The target was glycerol-3-phosphate acyltransferase from Gammaproteobacteria, possibly a single domain of it.

Target sequence: MQTDRFIAHVYEDCPQLAPDVVHQCTLIALDSLCEQLPKDQTARMAEQLPDEISDAIRAGGERSDTSYVPISLDDFYGKVEFRTELPSRDTRQLVASVIRTLDKALSDGEAEAVALDLPSELDRLLH

Starting nanobody, numbered sequentially along the chain: QVQLVESGGGLAKPGGSLRLSCVATGTLFGIQFMGWYRQAPGKDRELVAEISRSGSTYYADSVKGRFTISRDDAKNAVYLQMSDLKSEDTAVYYCNILDIPKTGGIYSFRQYWGQGTRVTVSS

Here is the predicted structure of the unmutated complex.
């Protein structure tokens, strides 16, 4: 999936946000999500994804720490809200769309691996 | 080429205070998130505090109410004021800056790390 198509899928779910806002905040959300995944996992994800998407994923993976207490869903939303500076409802809608779009963009095997490696508190993002 | 230089680490007693400084050399072009991470012996690196371009702050639960992050954009600097230090705060502290410029319609994620400054809290 190319970068433009990835962003278009997120924009379809968040049409109240300006297209450039969706573009920037999608990348920030991917960076923030990949802090919660093992670094070797994020490297494999990035290999399947284009340029800007893979850059954001790799940047988040460099900060990955999966040995500490897992982040709660509310704390994860709060971190993304902090970084995007979006209202809470827009943040939650954007994050949900980013994860659904990521699932479509990855191979089935890699999407399953991400679901297994994601902290259990974040399982709701997959539904 | 951007380089981060940390300073202000050292030895403190429990209940003491230290102030960490991090100064970026070179030019940052985009929006920036600046933060402090720490790595204790035998543990993975963890977030301590982060400050947004607007000055909003985020803290790990373990340091809330004891640590204060701040930034000085004129100096390309980020600071961590540490108060009420505990033995659990013993770690190497790393400055991180994420710079996200947009050039020709394309965002880049440029991440920089300092070399680390050691903080030791012991009686």
């Amino acid at each position: 999936m190319q970068t433009d198509r990835f962003i278009a899928h997120v924009y379809e779910d968040c049409p109240q946000l300006a297209p450039d806002v969706v573009h920037q905040c999608t990348l920030i959300a991917l960076d923030s999500l990949c802090e919660q995944l093992p670094k070797d996992q994020t490297a494999r994800m990035a290999e399947q994804l284009p340029d800007e998407i893979s850059d954001a994923i790799r940047a988040g993976g460099e900060r990955s720490d999966t040995s500490y207490v897992p982040i709660s869903l509310d704390d994860f939303y709060g971190k993304v809200e902090f970084r995007t500076e979006l209202p809470s409802r827009d943040t939650r809608q954007l994050v949900a769309s980013v994860i659904r779009t990521l699932d479509k963009a990855l191979s089935d095997g890699e999407a399953e691996a991400v679901a297994l490696d994601l902290p259990s508190e974040l399982d709701r993002l997959l539904h | 080429q951007v380089q981060l230089v940390e300073s202000g680490g050292g030895l403190a007693k429990p209940g003491g205070s230290l102030r960490l400084s991090c100064v970026a050399t070179g030019t940052l072009f985009g929006i920036q998130f600046m933060g402090w991470y720490r790595q204790a012996p035998g543990k993975d690196r963890e977030l301590v505090a982060e400050i947004s371009r607007s000055g909003s702050t985020y803290y790990a639960d373990s340091v809330k109410g004891r640590f204060t992050i701040s930034r000085d954009d004129a100096k390309n600097a980020v600071y961590l004021q540490m108060s009420d230090l505990k033995s659990e705060d013993t770690a190497v502290y790393y400055c991180n800056i994420l710079d996200i410029p947009k050039t020709g319609g394309i965002y880049s994620f440029r991440q920089y790390w300092g070399q680390g400054t050691r903080v030791t809290v012991s009686s």

Every structure and binding outcome here was computed, and nothing was measured.

## Round 1: Position 111

The swap Q111N, in the binder's CDR3, was predicted to stabilize the complex. Glutamine had hydrogen-bonded to the target's E62, R63 and A59 backbone while resting against R63. Asparagine, one methylene shorter, kept all of that and also settled against E62.

Nearby, the binder's F109 gained contact with target I28 and a backbone hydrogen bond to D55, while binder D44 no longer sat near the like charge of target D65. The shorter amide may have let the loop seat more closely. This became the working design.

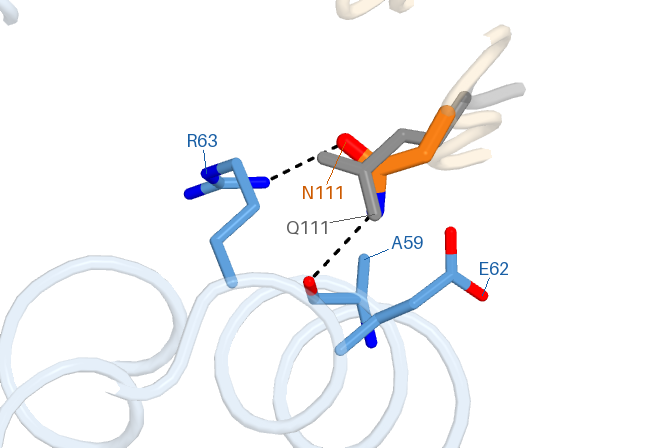
Q111N is shown with the old side chain in gray, the new one in orange, and target residues A59, E62 and R63 in blue. These views use one predicted model apiece and draw its polar contacts as dashes; the text counts only contacts that most of the models share.

## Round 2: Positions 51, 96 and 107

Together, I51W in CDR2 and N96Q and Y107E in CDR3 were far inferior by the score. Positions 51 and 96 only grazed the target's F82 and R63, respectively, before and after. Y107, however, had lain against the target's H23, Q24 and L27, hydrogen-bonding to D20 and, through its backbone, to E52. Glutamate held no steady contact.

The binder's K102 also lost its salt bridge to target D20, and I106 left target E52, although binder P101 gained a backbone hydrogen bond to Q24. Trading a ring for a carboxylate near acidic residues was the likeliest cause, but it was not isolated. The working design stayed.

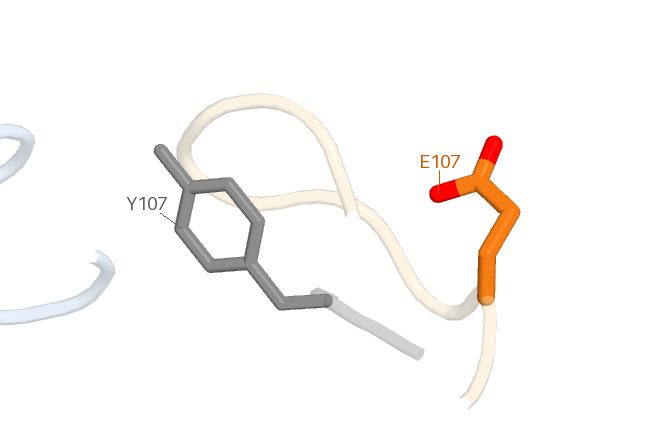
Y107E is shown with the old binder laid onto the new pose and no target residue close enough to draw.

## Round 3: Positions 50, 57 and 109

Combining E50W and T57F in CDR2 with F109Y in CDR3 was expected to reduce affinity sharply, and was dropped. The variant could not be placed reliably on the target, so only the old contacts offered clues.

E50 had formed a salt bridge with target R83 and leaned on F82, which T57 merely brushed. F109 had nestled among the target's L27, I28, D31, D55, A56 and A59. Tryptophan removed the charge for that bridge, and tyrosine added a hydroxyl at a partly nonpolar site. Either could have mattered.

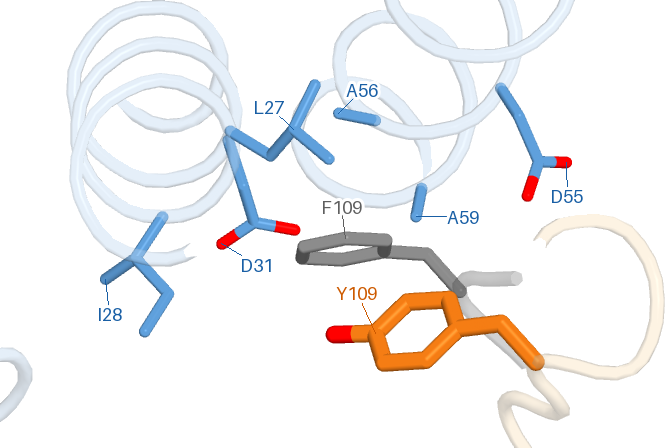
F109Y is shown on the earlier design's pose, with target residues L27, I28, D31, D55, A56 and A59.

## Round 4: Position 109

On its own, F109H was predicted to destabilize the complex greatly, and the working design kept phenylalanine. No dependable binding arrangement emerged. Histidine is aromatic too, but smaller and more polar, so it was probably a poor substitute against the target's L27, I28, A56 and A59.

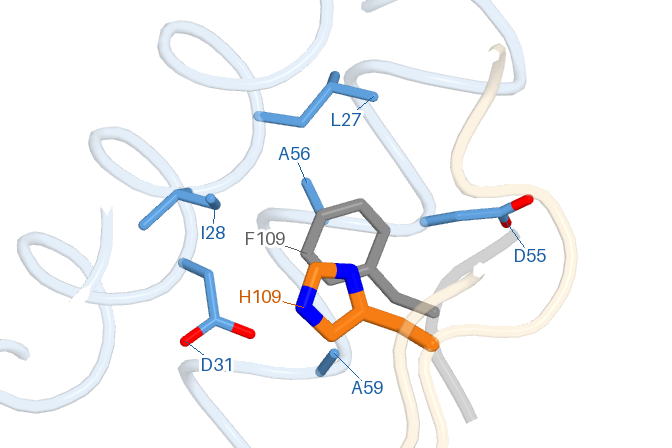
F109H is shown with target residues L27, I28, D31, D55, A56 and A59.

## Round 5: Position 107

Y107K proved far inferior by the score and was set aside. Its placement on the target was uncertain. A positive charge might seem suited to the target's D20 and E52, but flexible lysine offers no flat face to lay against H23, Q24 and L27. The tyrosine's shape apparently mattered more than an opposite charge.

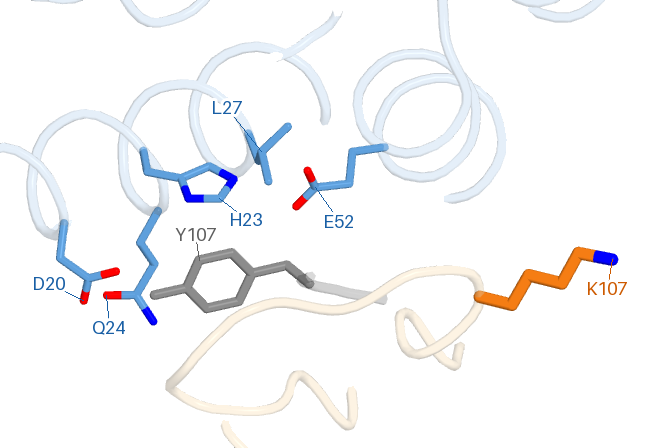
Y107K is shown on the earlier design's pose, with target residues D20, H23, Q24, L27 and E52.

## Round 6: Position 109

A steep loss of affinity was expected from F109R, so it was not kept. Again the binding arrangement was unresolved. Arginine could in principle pair with the target's D31 or D55, but the phenyl ring had also covered leucine, isoleucine and alanine side chains. Burying a charge against those would presumably be costly.

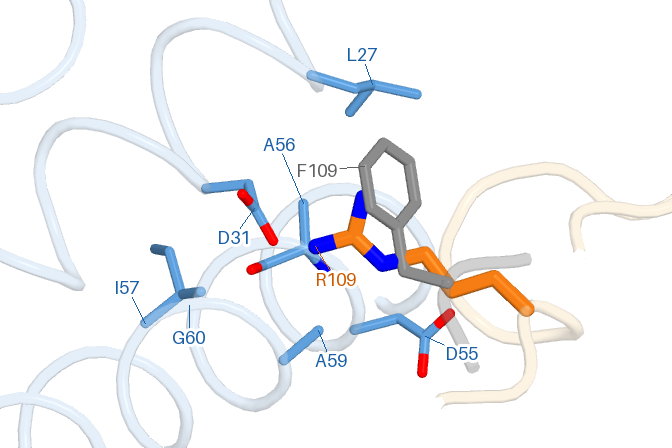
F109R is shown on the earlier design's pose, with target residues L27, D31, D55, A56, I57, A59 and G60.

## Round 7: Positions 54, 98 and 107

S54R in CDR2, with L98D and Y107V in CDR3, was predicted to destabilize the complex severely. The variant had no trustworthy placement and was discarded.

S54 had hydrogen-bonded to target E85, and L98 had lightly touched D31 and R63. Aspartate at 98 may have brought a negative charge too close to target D31, while valine at 107 lacked both the reach of the ring and the hydroxyl. Their separate effects could not be told apart.

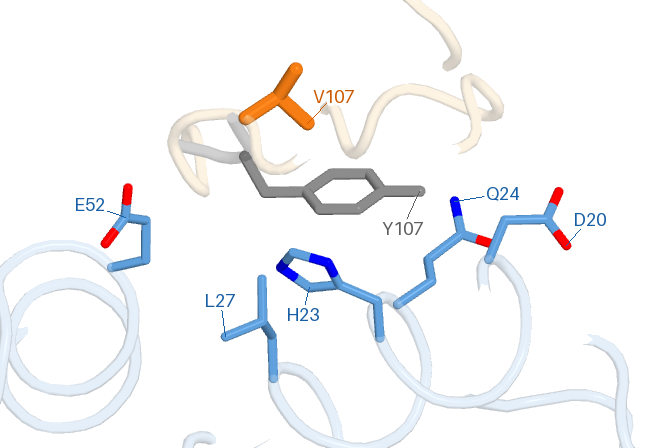
Y107V is shown with target residues D20, H23, Q24, L27 and E52.

## Round 8: Positions 98, 105 and 109

The CDR3 swaps L98I, G105H and F109W were together far inferior by the score, leaving the working design in place. Isoleucine at 98 made firmer contact with target R63, and histidine at 105 only skimmed H23 and E52, as glycine had.

Tryptophan touched the same target residues as phenylalanine but lost the backbone hydrogen bond to D55. The larger ring may have displaced the loop, though these modest contact changes did not fully explain so large a drop.

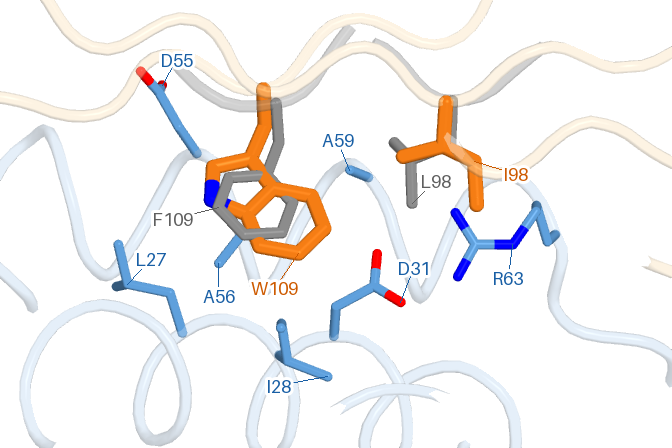
F109W and L98I are shown with target residues L27, I28, D31, D55, A56, A59 and R63.

## Round 9: Positions 29, 102 and 111

F29K in CDR1, joined by K102T and N111Q in CDR3, was expected to reduce affinity greatly and was rejected. Position 29 had no steady target contact in either form. Threonine at 102 gave up the salt bridge to target D20 and only brushed Q24. Glutamine at 111 kept the hydrogen bonds but rested against target A59 instead of E62 and R63.

The binder's I106 and Y107 also lost their snug contacts with target E52 and Q24, respectively. Undoing round 1 probably cost something, and losing the salt bridge may have loosened the loop further.

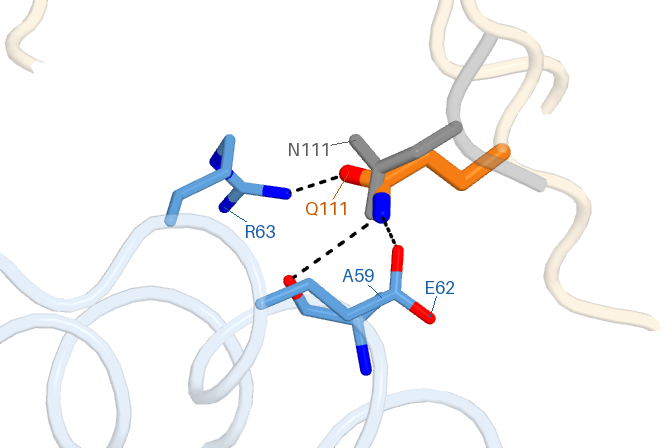
N111Q is shown with target residues A59, E62 and R63.

## Round 10: Position 105

G105R, in CDR3, left the score essentially unchanged and was not adopted. Like glycine, arginine made only glancing contact with the target's H23 and E52, and it formed no salt bridge. This position seemed to lie at the rim, with room for a long side chain but little for it to grip.

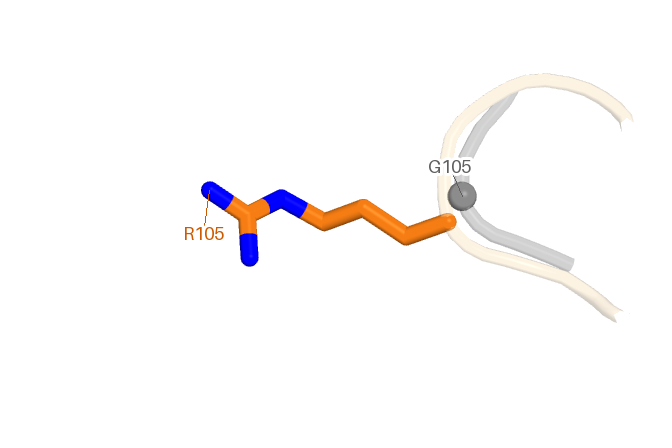
G105R is shown with no target residue close enough to draw.

## Round 11: Position 54

Tried alone, S54R was expected to leave affinity about the same, so serine stayed. Its hydrogen bond to target E85 became a salt bridge with closer side-chain contact, while binder D44 lost contact with target S67. A salt bridge to a loop residue may gain little if water competes for both charges. The result also suggested that S54R had not driven the drop in round 7.

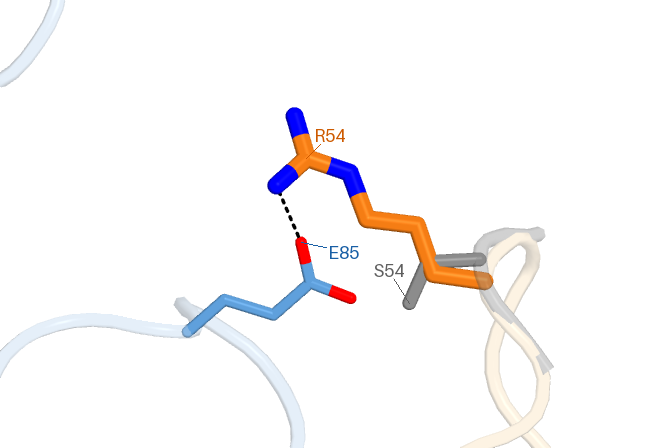
S54R is shown with target residue E85.

## Round 12: Position 109

With F109D, the complex was predicted to be strongly destabilized, and the swap was dropped. No credible placement was found. Aspartate removed the ring that had covered the target's L27 and I28 and put a negative charge where D31 and D55 would probably repel it. Histidine, arginine and aspartate had now each fared badly alone, which pointed to a need for a nonpolar ring.

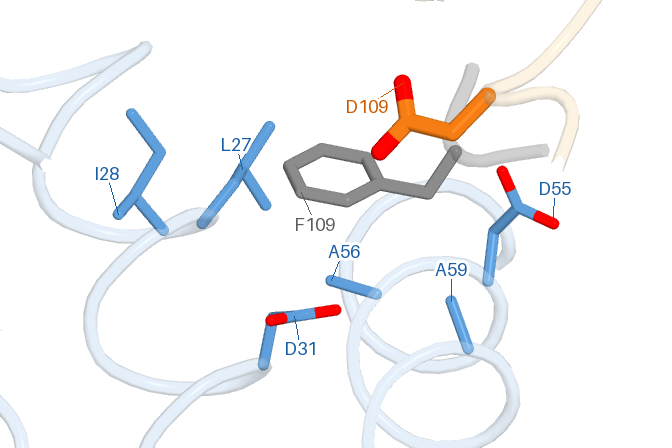
F109D is shown on the earlier design's pose, with target residues L27, I28, D31, D55, A56 and A59.

## Round 13: Positions 29, 32 and 108

F29K and Q32D in CDR1, with S108T in CDR3, were superior by the score, and all three entered the working design. Neither CDR1 position held a steady target contact before or after, and threonine at 108 grazed target D55 just as serine had. Binder D44 left target S67, and the F109 side chain eased away from D55.

The contacts did not explain the gain. Loop shape or surface charge may have contributed, but no single swap could be credited. The result did suggest that F29K had not been the main problem in round 9.

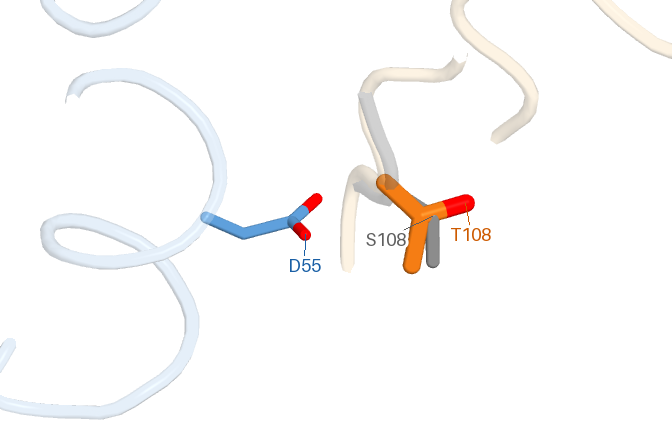
S108T is shown with target residue D55.

## Round 14: Positions 33, 56 and 57

A large reduction in affinity was expected from F33E in CDR1 combined with S56V and T57R in CDR2, and none was kept. F33 had rested against the target's F82 and R83. Glutamate instead formed salt bridges with R63 and R83, but sat near the like charge of target E35.

Valine at 56 kept the contact with target F82, while arginine at 57 lost threonine's light touch on it. Lost aromatic contact and new repulsion may have outweighed the salt bridges, although F33E was never tried alone.

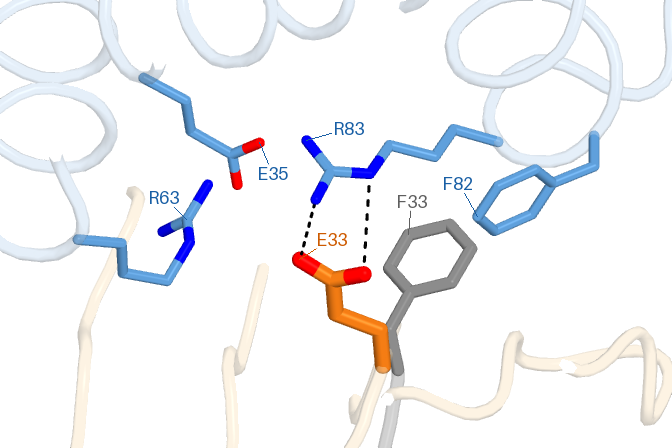
F33E is shown with target residues E35, R63, F82 and R83.

## Round 15: Positions 50, 51 and 98

E50Y and I51M in CDR2, plus L98M in CDR3, came out far inferior by the score, and the working design stood. The variant's position on the target was unresolved. I51 and L98 had made only faint contacts, whereas E50 had touched target F82 and paired with R83. As in round 3, an aromatic residue replaced that acid, making the salt bridge a plausible but unproven cause.

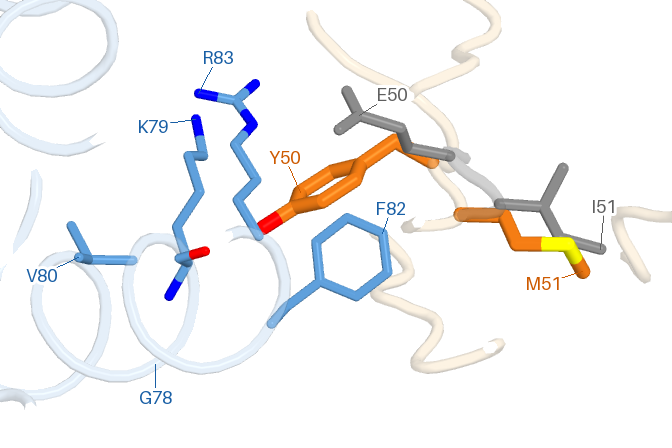
E50Y and I51M are shown on the earlier design's pose, with target residues G78, K79, V80, F82 and R83.

## Round 16: Position 107

Y107H was predicted to destabilize the complex substantially and was not carried forward. It yielded no reliable binding arrangement. Histidine kept a ring, but a smaller one that probably could not both cover the target's H23, Q24 and L27 and reach D20. As with the other replacements here, tyrosine's combination of a broad face and a distant hydroxyl was missing.

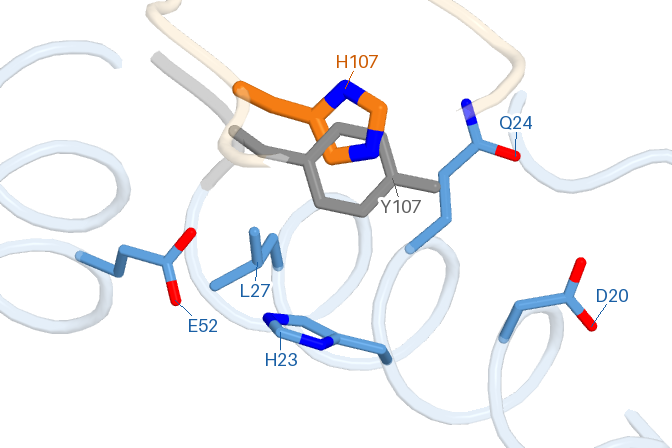
Y107H is shown with target residues D20, H23, Q24, L27 and E52.

## The resulting design

The best design came from round 13 and carried F29K, Q32D, S108T and Q111N. It was far superior to the start by the score, and its interface was predicted with confidence.

Final sequence: QVQLVESGGGLAKPGGSLRLSCVATGTLKGIDFMGWYRQAPGKDRELVAEISRSGSTYYADSVKGRFTISRDDAKNAVYLQMSDLKSEDTAVYYCNILDIPKTGGIYTFRNYWGQGTRVTVSS

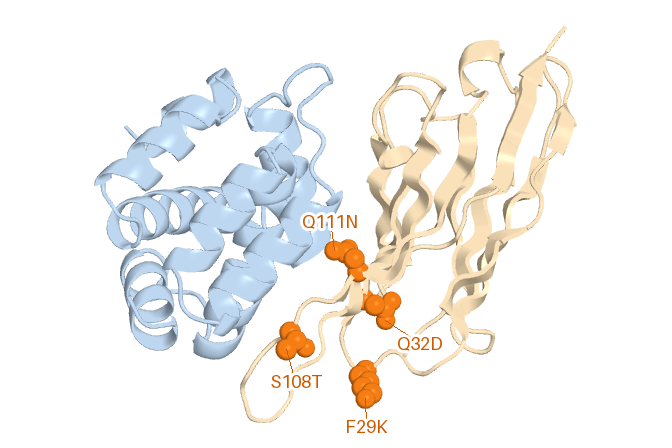
The whole final complex is shown with the target in pale blue, the binder in pale orange, and side chains that differ from the start as orange spheres.

## What this target wanted

The predictions favored a CDR3 anchored on the target's helices by aromatic residues: phenylalanine at 109 against L27, I28, A56 and A59, and tyrosine at 107 across H23, Q24 and L27, reaching D20. At binder position 111, a short amide was preferred for bonding to the target's A59, E62 and R63.

They also supported keeping the binder's K102 paired with target D20, E50 paired with R83, and F33 against F82 and R83, though that evidence came only from combined swaps. Binder S52, S56 and Y58 completed the surface around target F82.

The changes to avoid were charged side chains or smaller rings at 107 and 109 and, less certainly, larger rings at 109 or aromatic residues at 50. Arginine at 54 or 105 was tolerated but brought no predicted benefit, even when it made a new salt bridge.